User: The target is the curli assembly protein CsgC from Alcaligenaceae.

Target sequence: MITADSDIQAWLEAASRAQPSLIVPYVRSGHQATLRYRVEASKEGRSGKSVLKQGGSVTIYPGQAVNLGTMSLTREAGDVCSVVLSLYEKEKIVGNYRFDCPQISRGD

Starting minibinder: GPAHAEERRVFRVEHPPGSEVEIEVEFADGSRVRVRLKLEAPNAPVPVRFRRTPDGVRVPIESDGPPPTVTVER

All structures and outcomes here come from computation, with no affinity measured.

In the first trial, what does E7M+V13L+E14N do to the binder?

Advisor: It ranks lower than the start, which remains the incumbent. These swaps sit in the binder's first helix and first strand, but neither design docks convincingly, so contacts cannot explain the drop.

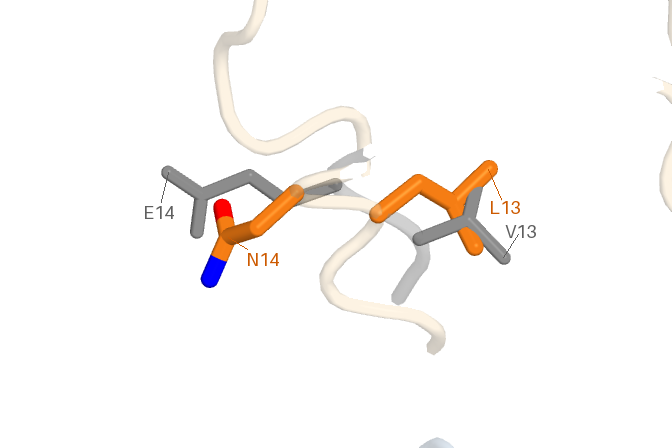
V13L and E14N, with the old binder laid onto the new pose, old side chains gray and new ones orange, and no target residue (blue in later close-ups) near enough to draw. These views use one predicted model apiece and draw its polar contacts as dashes; the text follows the consensus of the predictions, so the two can differ.

User: What about R9Y+V25F?

Advisor: Predicted affinity falls, and the start stays. With aromatic rings added to the first and second strands, the binder still has no reliable placement.

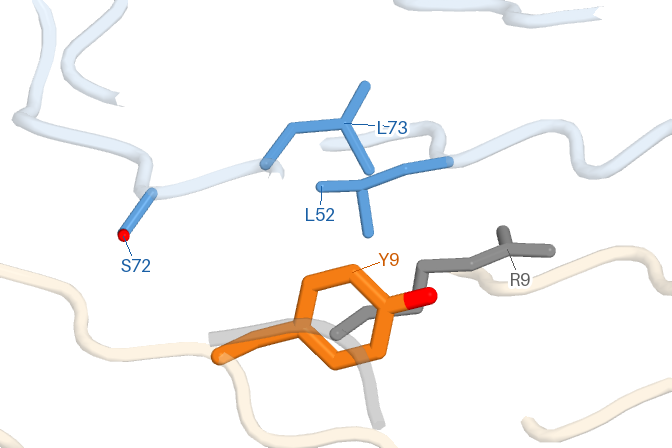
R9Y near target Leu52, Ser72 and Leu73, with the old binder laid onto the new pose.

User: And E7N+V13I?

Advisor: Predicted affinity rises sharply, making this the incumbent. A credible pose appears, with binder Ile13 resting against target Leu52, while binder Asn7 makes no lasting contact. Isoleucine is β-branched like valine, which suits a strand, and its extra carbon may improve the hydrophobic fit. Still, neither swap is tested alone.

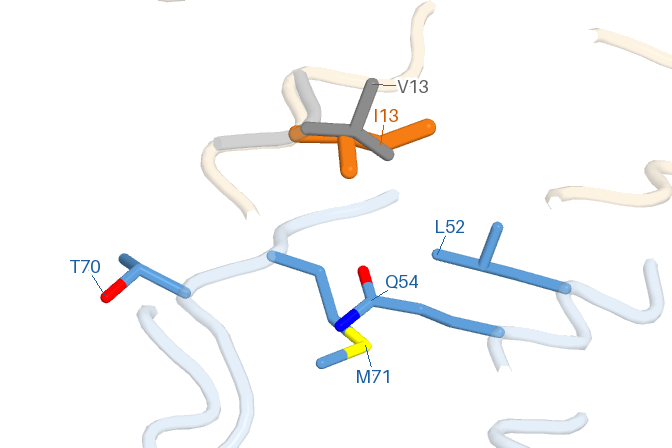
V13I beside target Leu52, Gln54, Thr70 and Met71.

User: How does F11L+R12K fare?

Advisor: It is predicted to bind far worse and is dropped. In the incumbent, Phe11 lies against target Ser50, Leu52 and Leu73, and Arg12 pairs its backbone with target Ser72. The variant has no dependable pose. Lysine could make the same backbone bond, so losing the broad ring is the likelier cause.

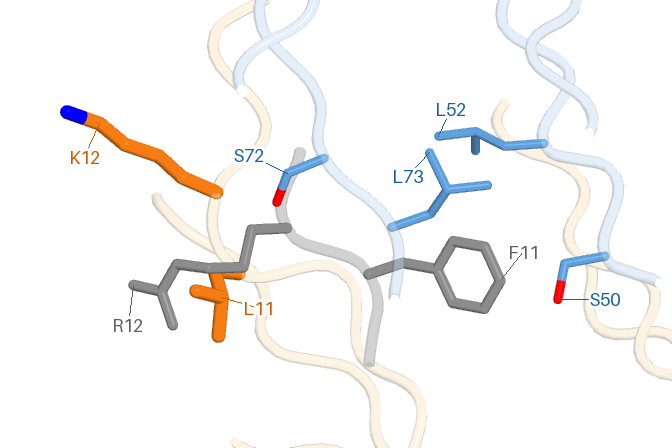
F11L and R12K, laid onto the earlier design's pose, by target Ser50, Leu52, Ser72 and Leu73.

User: What happens with E14S+P16V?

Advisor: Predicted affinity hardly moves, so the incumbent stays. Binder Ser14 keeps the backbone hydrogen bond to target Thr70, which needs no particular side chain. In the following loop, Pro16 leans on target Leu68, whereas Val16 only grazes target Tyr37 and Asn67.

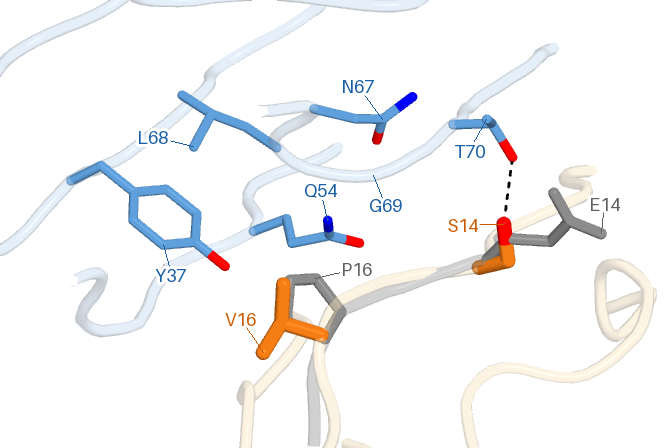
E14S and P16V among target Tyr37, Asn67, Leu68 and Thr70.

User: And R51V+P60T?

Advisor: This pair is expected to help, and it joins the incumbent. The positions lie in the binder's fourth and fifth strands and make no sustained target contact before or after. Valine and threonine both favor strands, so a steadier fold is one possible reason.

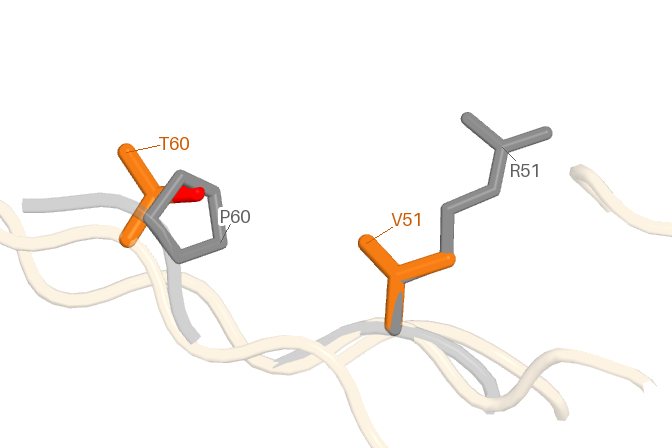
R51V and P60T, with no target residue near enough to draw.

User: What does P16N+P17A+N43S do?

Advisor: Predicted affinity decreases steeply, and the swaps are discarded. The binder's placement becomes uncertain. Of these loop residues, only Pro16 touches the target in the incumbent, at Leu68. Removing neighboring prolines may loosen the loop too much.

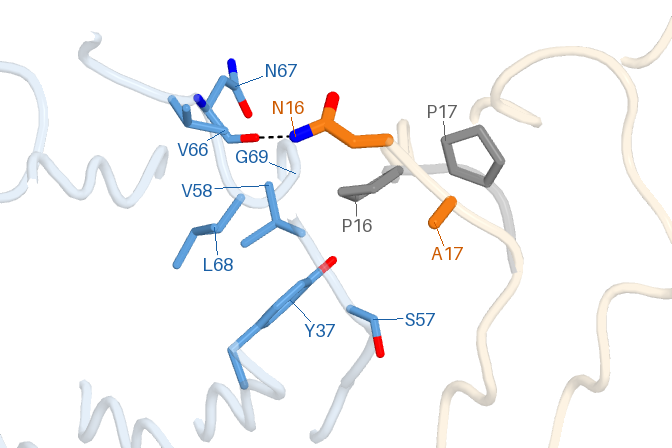
P16N and P17A near target Tyr37, Asn67 and Leu68.

User: How about R9L+P16S+G18D?

Advisor: It ranks far below the incumbent. Binder Arg9, despite the nearby positive charge of target Lys43, hydrogen-bonds to target Ser50 and the backbone of Ser47 and Lys49. Leu9 cannot, and settles against target Leu52 and Leu73. Binder residue 16 moves from target Leu68 to Gly56, while residue 18 stays unengaged.

The pose shifts, costing binder Val10 its bonds to target Thr74, and binder Phe11 its contact with target Ser50. Arg9 may help hold the alignment, though the other swaps could contribute.

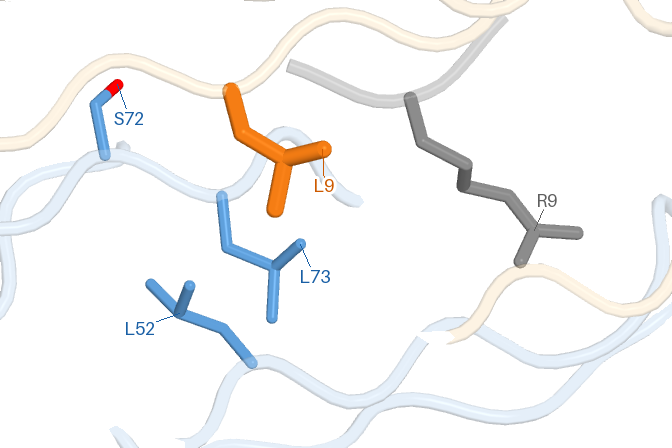
R9L by target Leu52, Ser72 and Leu73, with the old binder laid onto the new pose.

User: And E22L+F27H, in the second strand?

Advisor: The pair is expected to hurt badly and is not kept. The incumbent's Glu22 lies against target Lys53, with backbone pairing and a salt bridge, while its Phe27 just brushes target Ser47 and Gly48. The variant cannot be placed reliably, leaving it unclear whether the lost charge or the more polar ring matters.

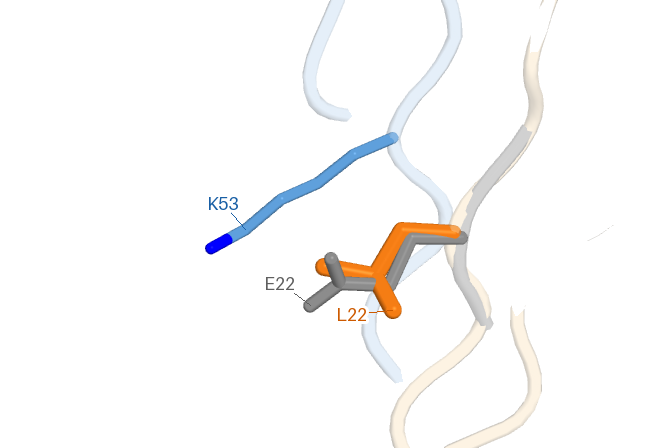
E22L next to target Lys53.

User: What comes of E14V+E20N?

Advisor: The ranking is essentially unchanged, as is the incumbent. Binder residues 14 and 20 keep their backbone bonds to target Thr70 and Gly55 respectively, which probably explains why both glutamates can be spared.

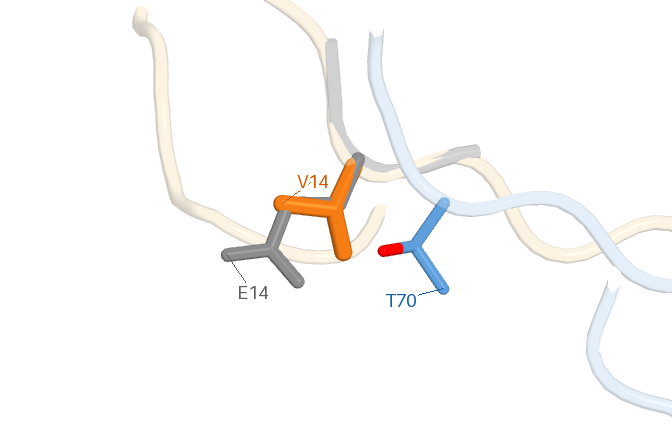
E14V next to target Thr70.

User: And E14P+H15A?

Advisor: Predicted affinity falls a long way, so the incumbent holds. Binder Pro14 touches target Thr70 but loses the backbone bond, and Ala15 gives up the light contact of His15 with target Gln54 and Gly69. The bonds from binder Val10 to target Thr74 and binder Arg12 to target Ser72 also vanish. Proline lacks an amide hydrogen and plausibly unzips this strand pairing, though H15A may share the blame.

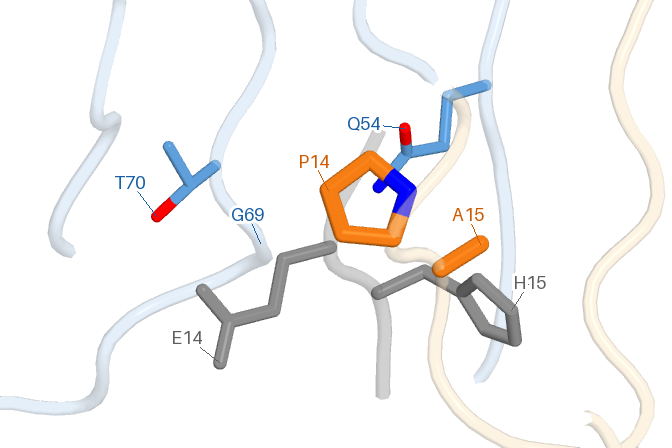
E14P and H15A by target Gln54, Gly69 and Thr70.

User: What about F11L+H15N?

Advisor: It is predicted to bind much worse and is set aside. Binder Leu11 still reaches target Leu52 and Leu73 but not Ser50. Binder Asn15 gains a hydrogen bond to target Gln54, yet binder Val10 loses its bonds to target Thr74. Both trials with F11L drop heavily, suggesting that leucine underfills this site, although neither isolates it.

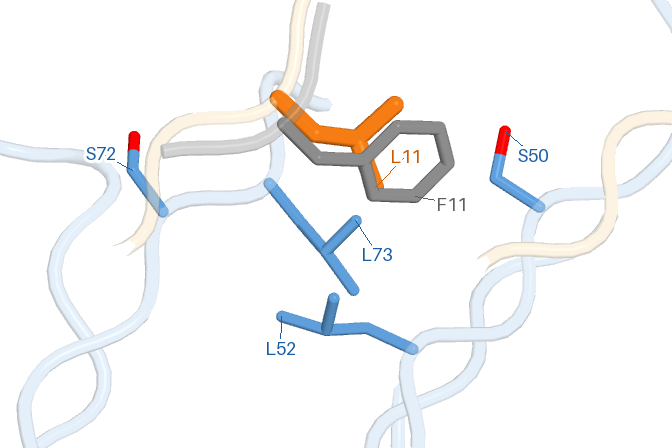
F11L among target Ser50, Leu52, Ser72 and Leu73.

User: How does P17A+N43S+P47T do?

Advisor: Predicted affinity increases greatly, and this becomes the incumbent. Binder Ala17 nestles against target Tyr37 and Leu68, where Pro17 makes no stable contact. The backbone of binder Gly18 now bonds to target Tyr37, and binder Ser19 switches from Tyr37 to backbone pairing with target Gly55. Binder Pro16 leaves target Leu68, and binder positions 43 and 47 remain off the interface.

The loop seems to seat better. However, P17A+N43S fares badly alongside P16N, so keeping Pro16, adding Thr47 or both may matter.

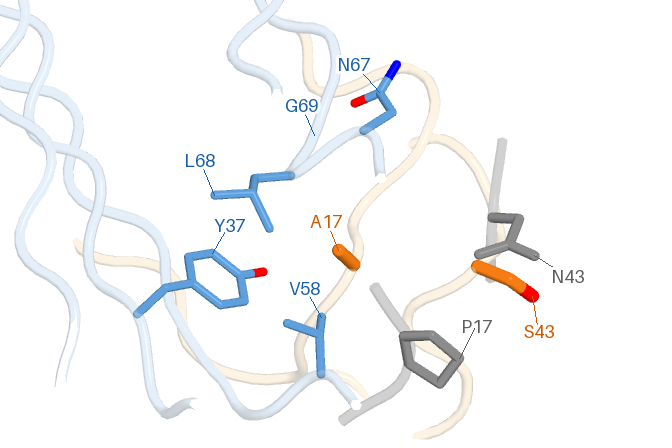
P17A and N43S, with target Tyr37, Asn67 and Leu68 drawn and the old binder laid onto the new pose.

User: And A17S+G18A?

Advisor: It ranks about level, so the incumbent stays. Binder Ser17 and Ala18 only skim the target around Tyr37 and Gly55, giving up the loop's snug fit and its bond to Tyr37. Binder Glu14 also loses some contact with target Thr70. Binder His15 now engages target Tyr37 and binder Ile13 reaches target Gln54, which may compensate.

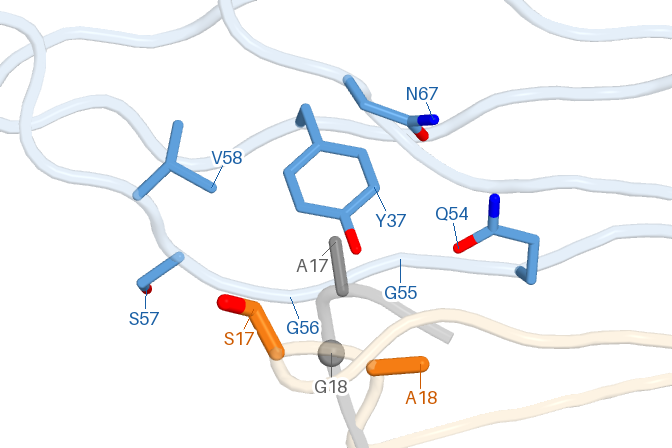
A17S and G18A near target Tyr37, Gly55, Gly56 and Ser57.

User: What does E14W+E26D change?

Advisor: Predicted affinity holds steady, and neither swap is kept. Binder Trp14 and Asp26 preserve the backbone bonds to target Thr70 and Lys49, and the large ring adds no steady packing. Binder Ala17 and Gly18 lose their hold, while binder His15 takes over at target Tyr37 and Leu68 and touches Gly69.

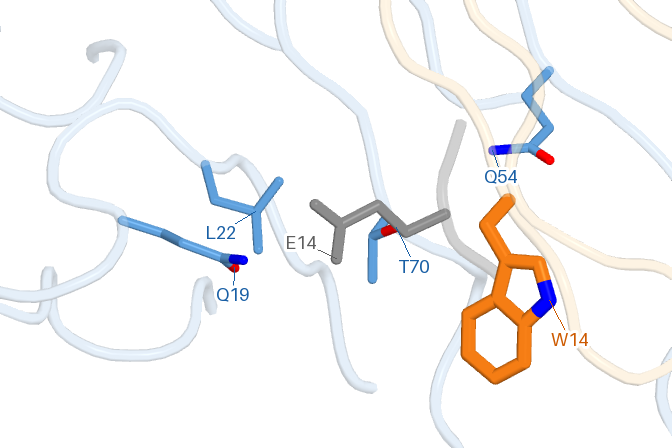
E14W by target Gln19, Leu22, Gln54 and Thr70.

User: How about S19D+E22W?

Advisor: It is expected to make little difference, leaving the incumbent in place. Binder residues 19 and 22 still pair with the backbone of target Gly55 and Lys53. Binder Trp22 adds contact with target Val51 and Lys53, without a net gain. Position 22 apparently needs no negative charge in this design.

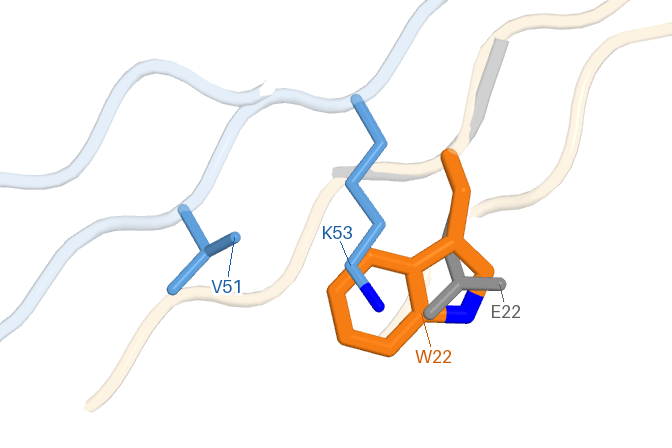
E22W against target Val51 and Lys53.

User: And A5T+F27L?

Advisor: Predicted affinity decreases, so the pair is dropped. In the binder's helix, Thr5 rests on target Glu76 as Ala5 does. Binder Leu27 still grazes target Ser47 but no longer Gly48. Such small contact changes do not explain the loss, though Phe27 may support the binder's own fold.

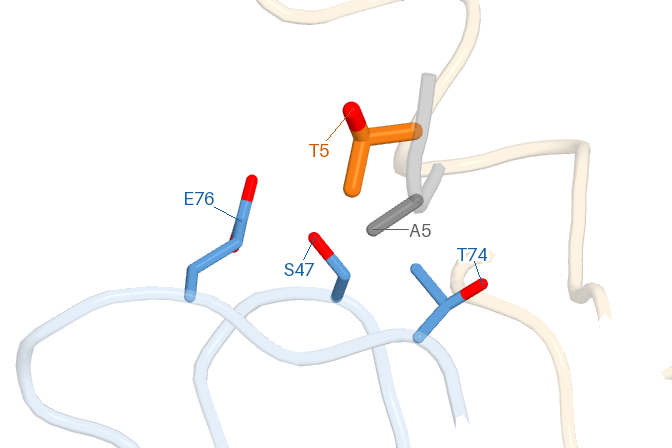
A5T near target Ser47, Thr74 and Glu76.

User: What about A5D+A17S+F27R?

Advisor: It ranks lower, and the incumbent stands. Binder Asp5 gains a salt bridge to target Lys43, contact with Ser47 and a bond involving Glu76, but sits near the like charges of target Glu76 and Asp79. Binder Arg27 makes the same faint contacts as Phe27.

Binder Ser17 slips off target Tyr37 and Leu68, barely reaching Ser57, and binder Gly18 and Ser19 lose their bonds, though binder His15 gains one to Tyr37. Repulsion, a looser loop or the missing Phe27 could each be responsible.

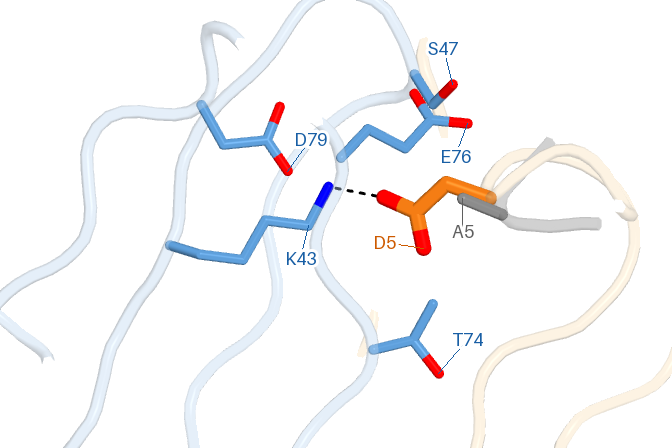
A5D among target Lys43, Ser47, Glu76 and Asp79.

User: Which design is best overall?

Advisor: The one carrying E7N+V13I+P17A+N43S+P47T+R51V+P60T. It is predicted to bind far better than the start, with a confidently modelled interface.

Its sequence: GPAHAENRRVFRIEHPAGSEVEIEVEFADGSRVRVRLKLEAPSAPVTVRFVRTPDGVRVTIESDGPPPTVTVER

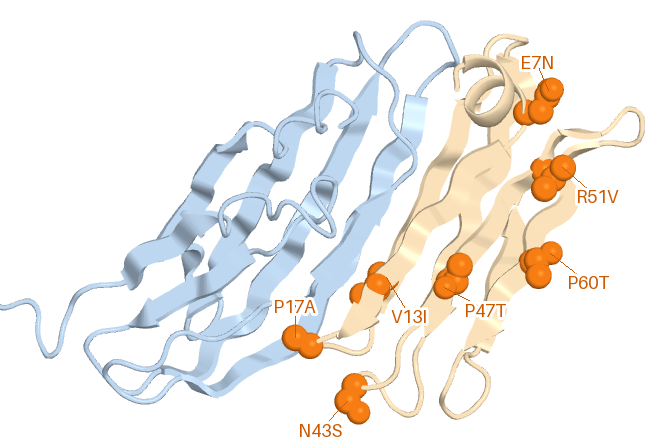
The final complex, with the target pale blue, the binder pale orange and side chains that differ from the start as orange spheres.

User: What does this target want from a binder?

Advisor: The predictions favor backbone pairing along two target strands. Binder residues 10, 12 and 14 pair with target Thr74, Ser72 and Thr70, while binder residues 20, 22, 24 and 26 pair with target Gly55, Lys53, Val51 and Lys49. Positions 14, 20, 22 and 26 each accept another side chain, with 14 taking anything from serine to tryptophan.

Between those strands, the predictions favor hydrophobic cover for target Leu52, supplied by binder Phe11, Ile13 and Ile23, with the aromatic ring also reaching target Ser50 and Leu73. At one end, binder Arg9 offers hydrogen bonds around target Ser47 to Ser50. At the other, a small residue such as binder Ala17 fits by target Tyr37 and Leu68.

They argue against proline at binder position 14, leucine at 9 or 11, polar residues at 16, and replacing Ala5, His15 or Phe27. Each of those warnings is tentative, because it rests on swaps made in combination.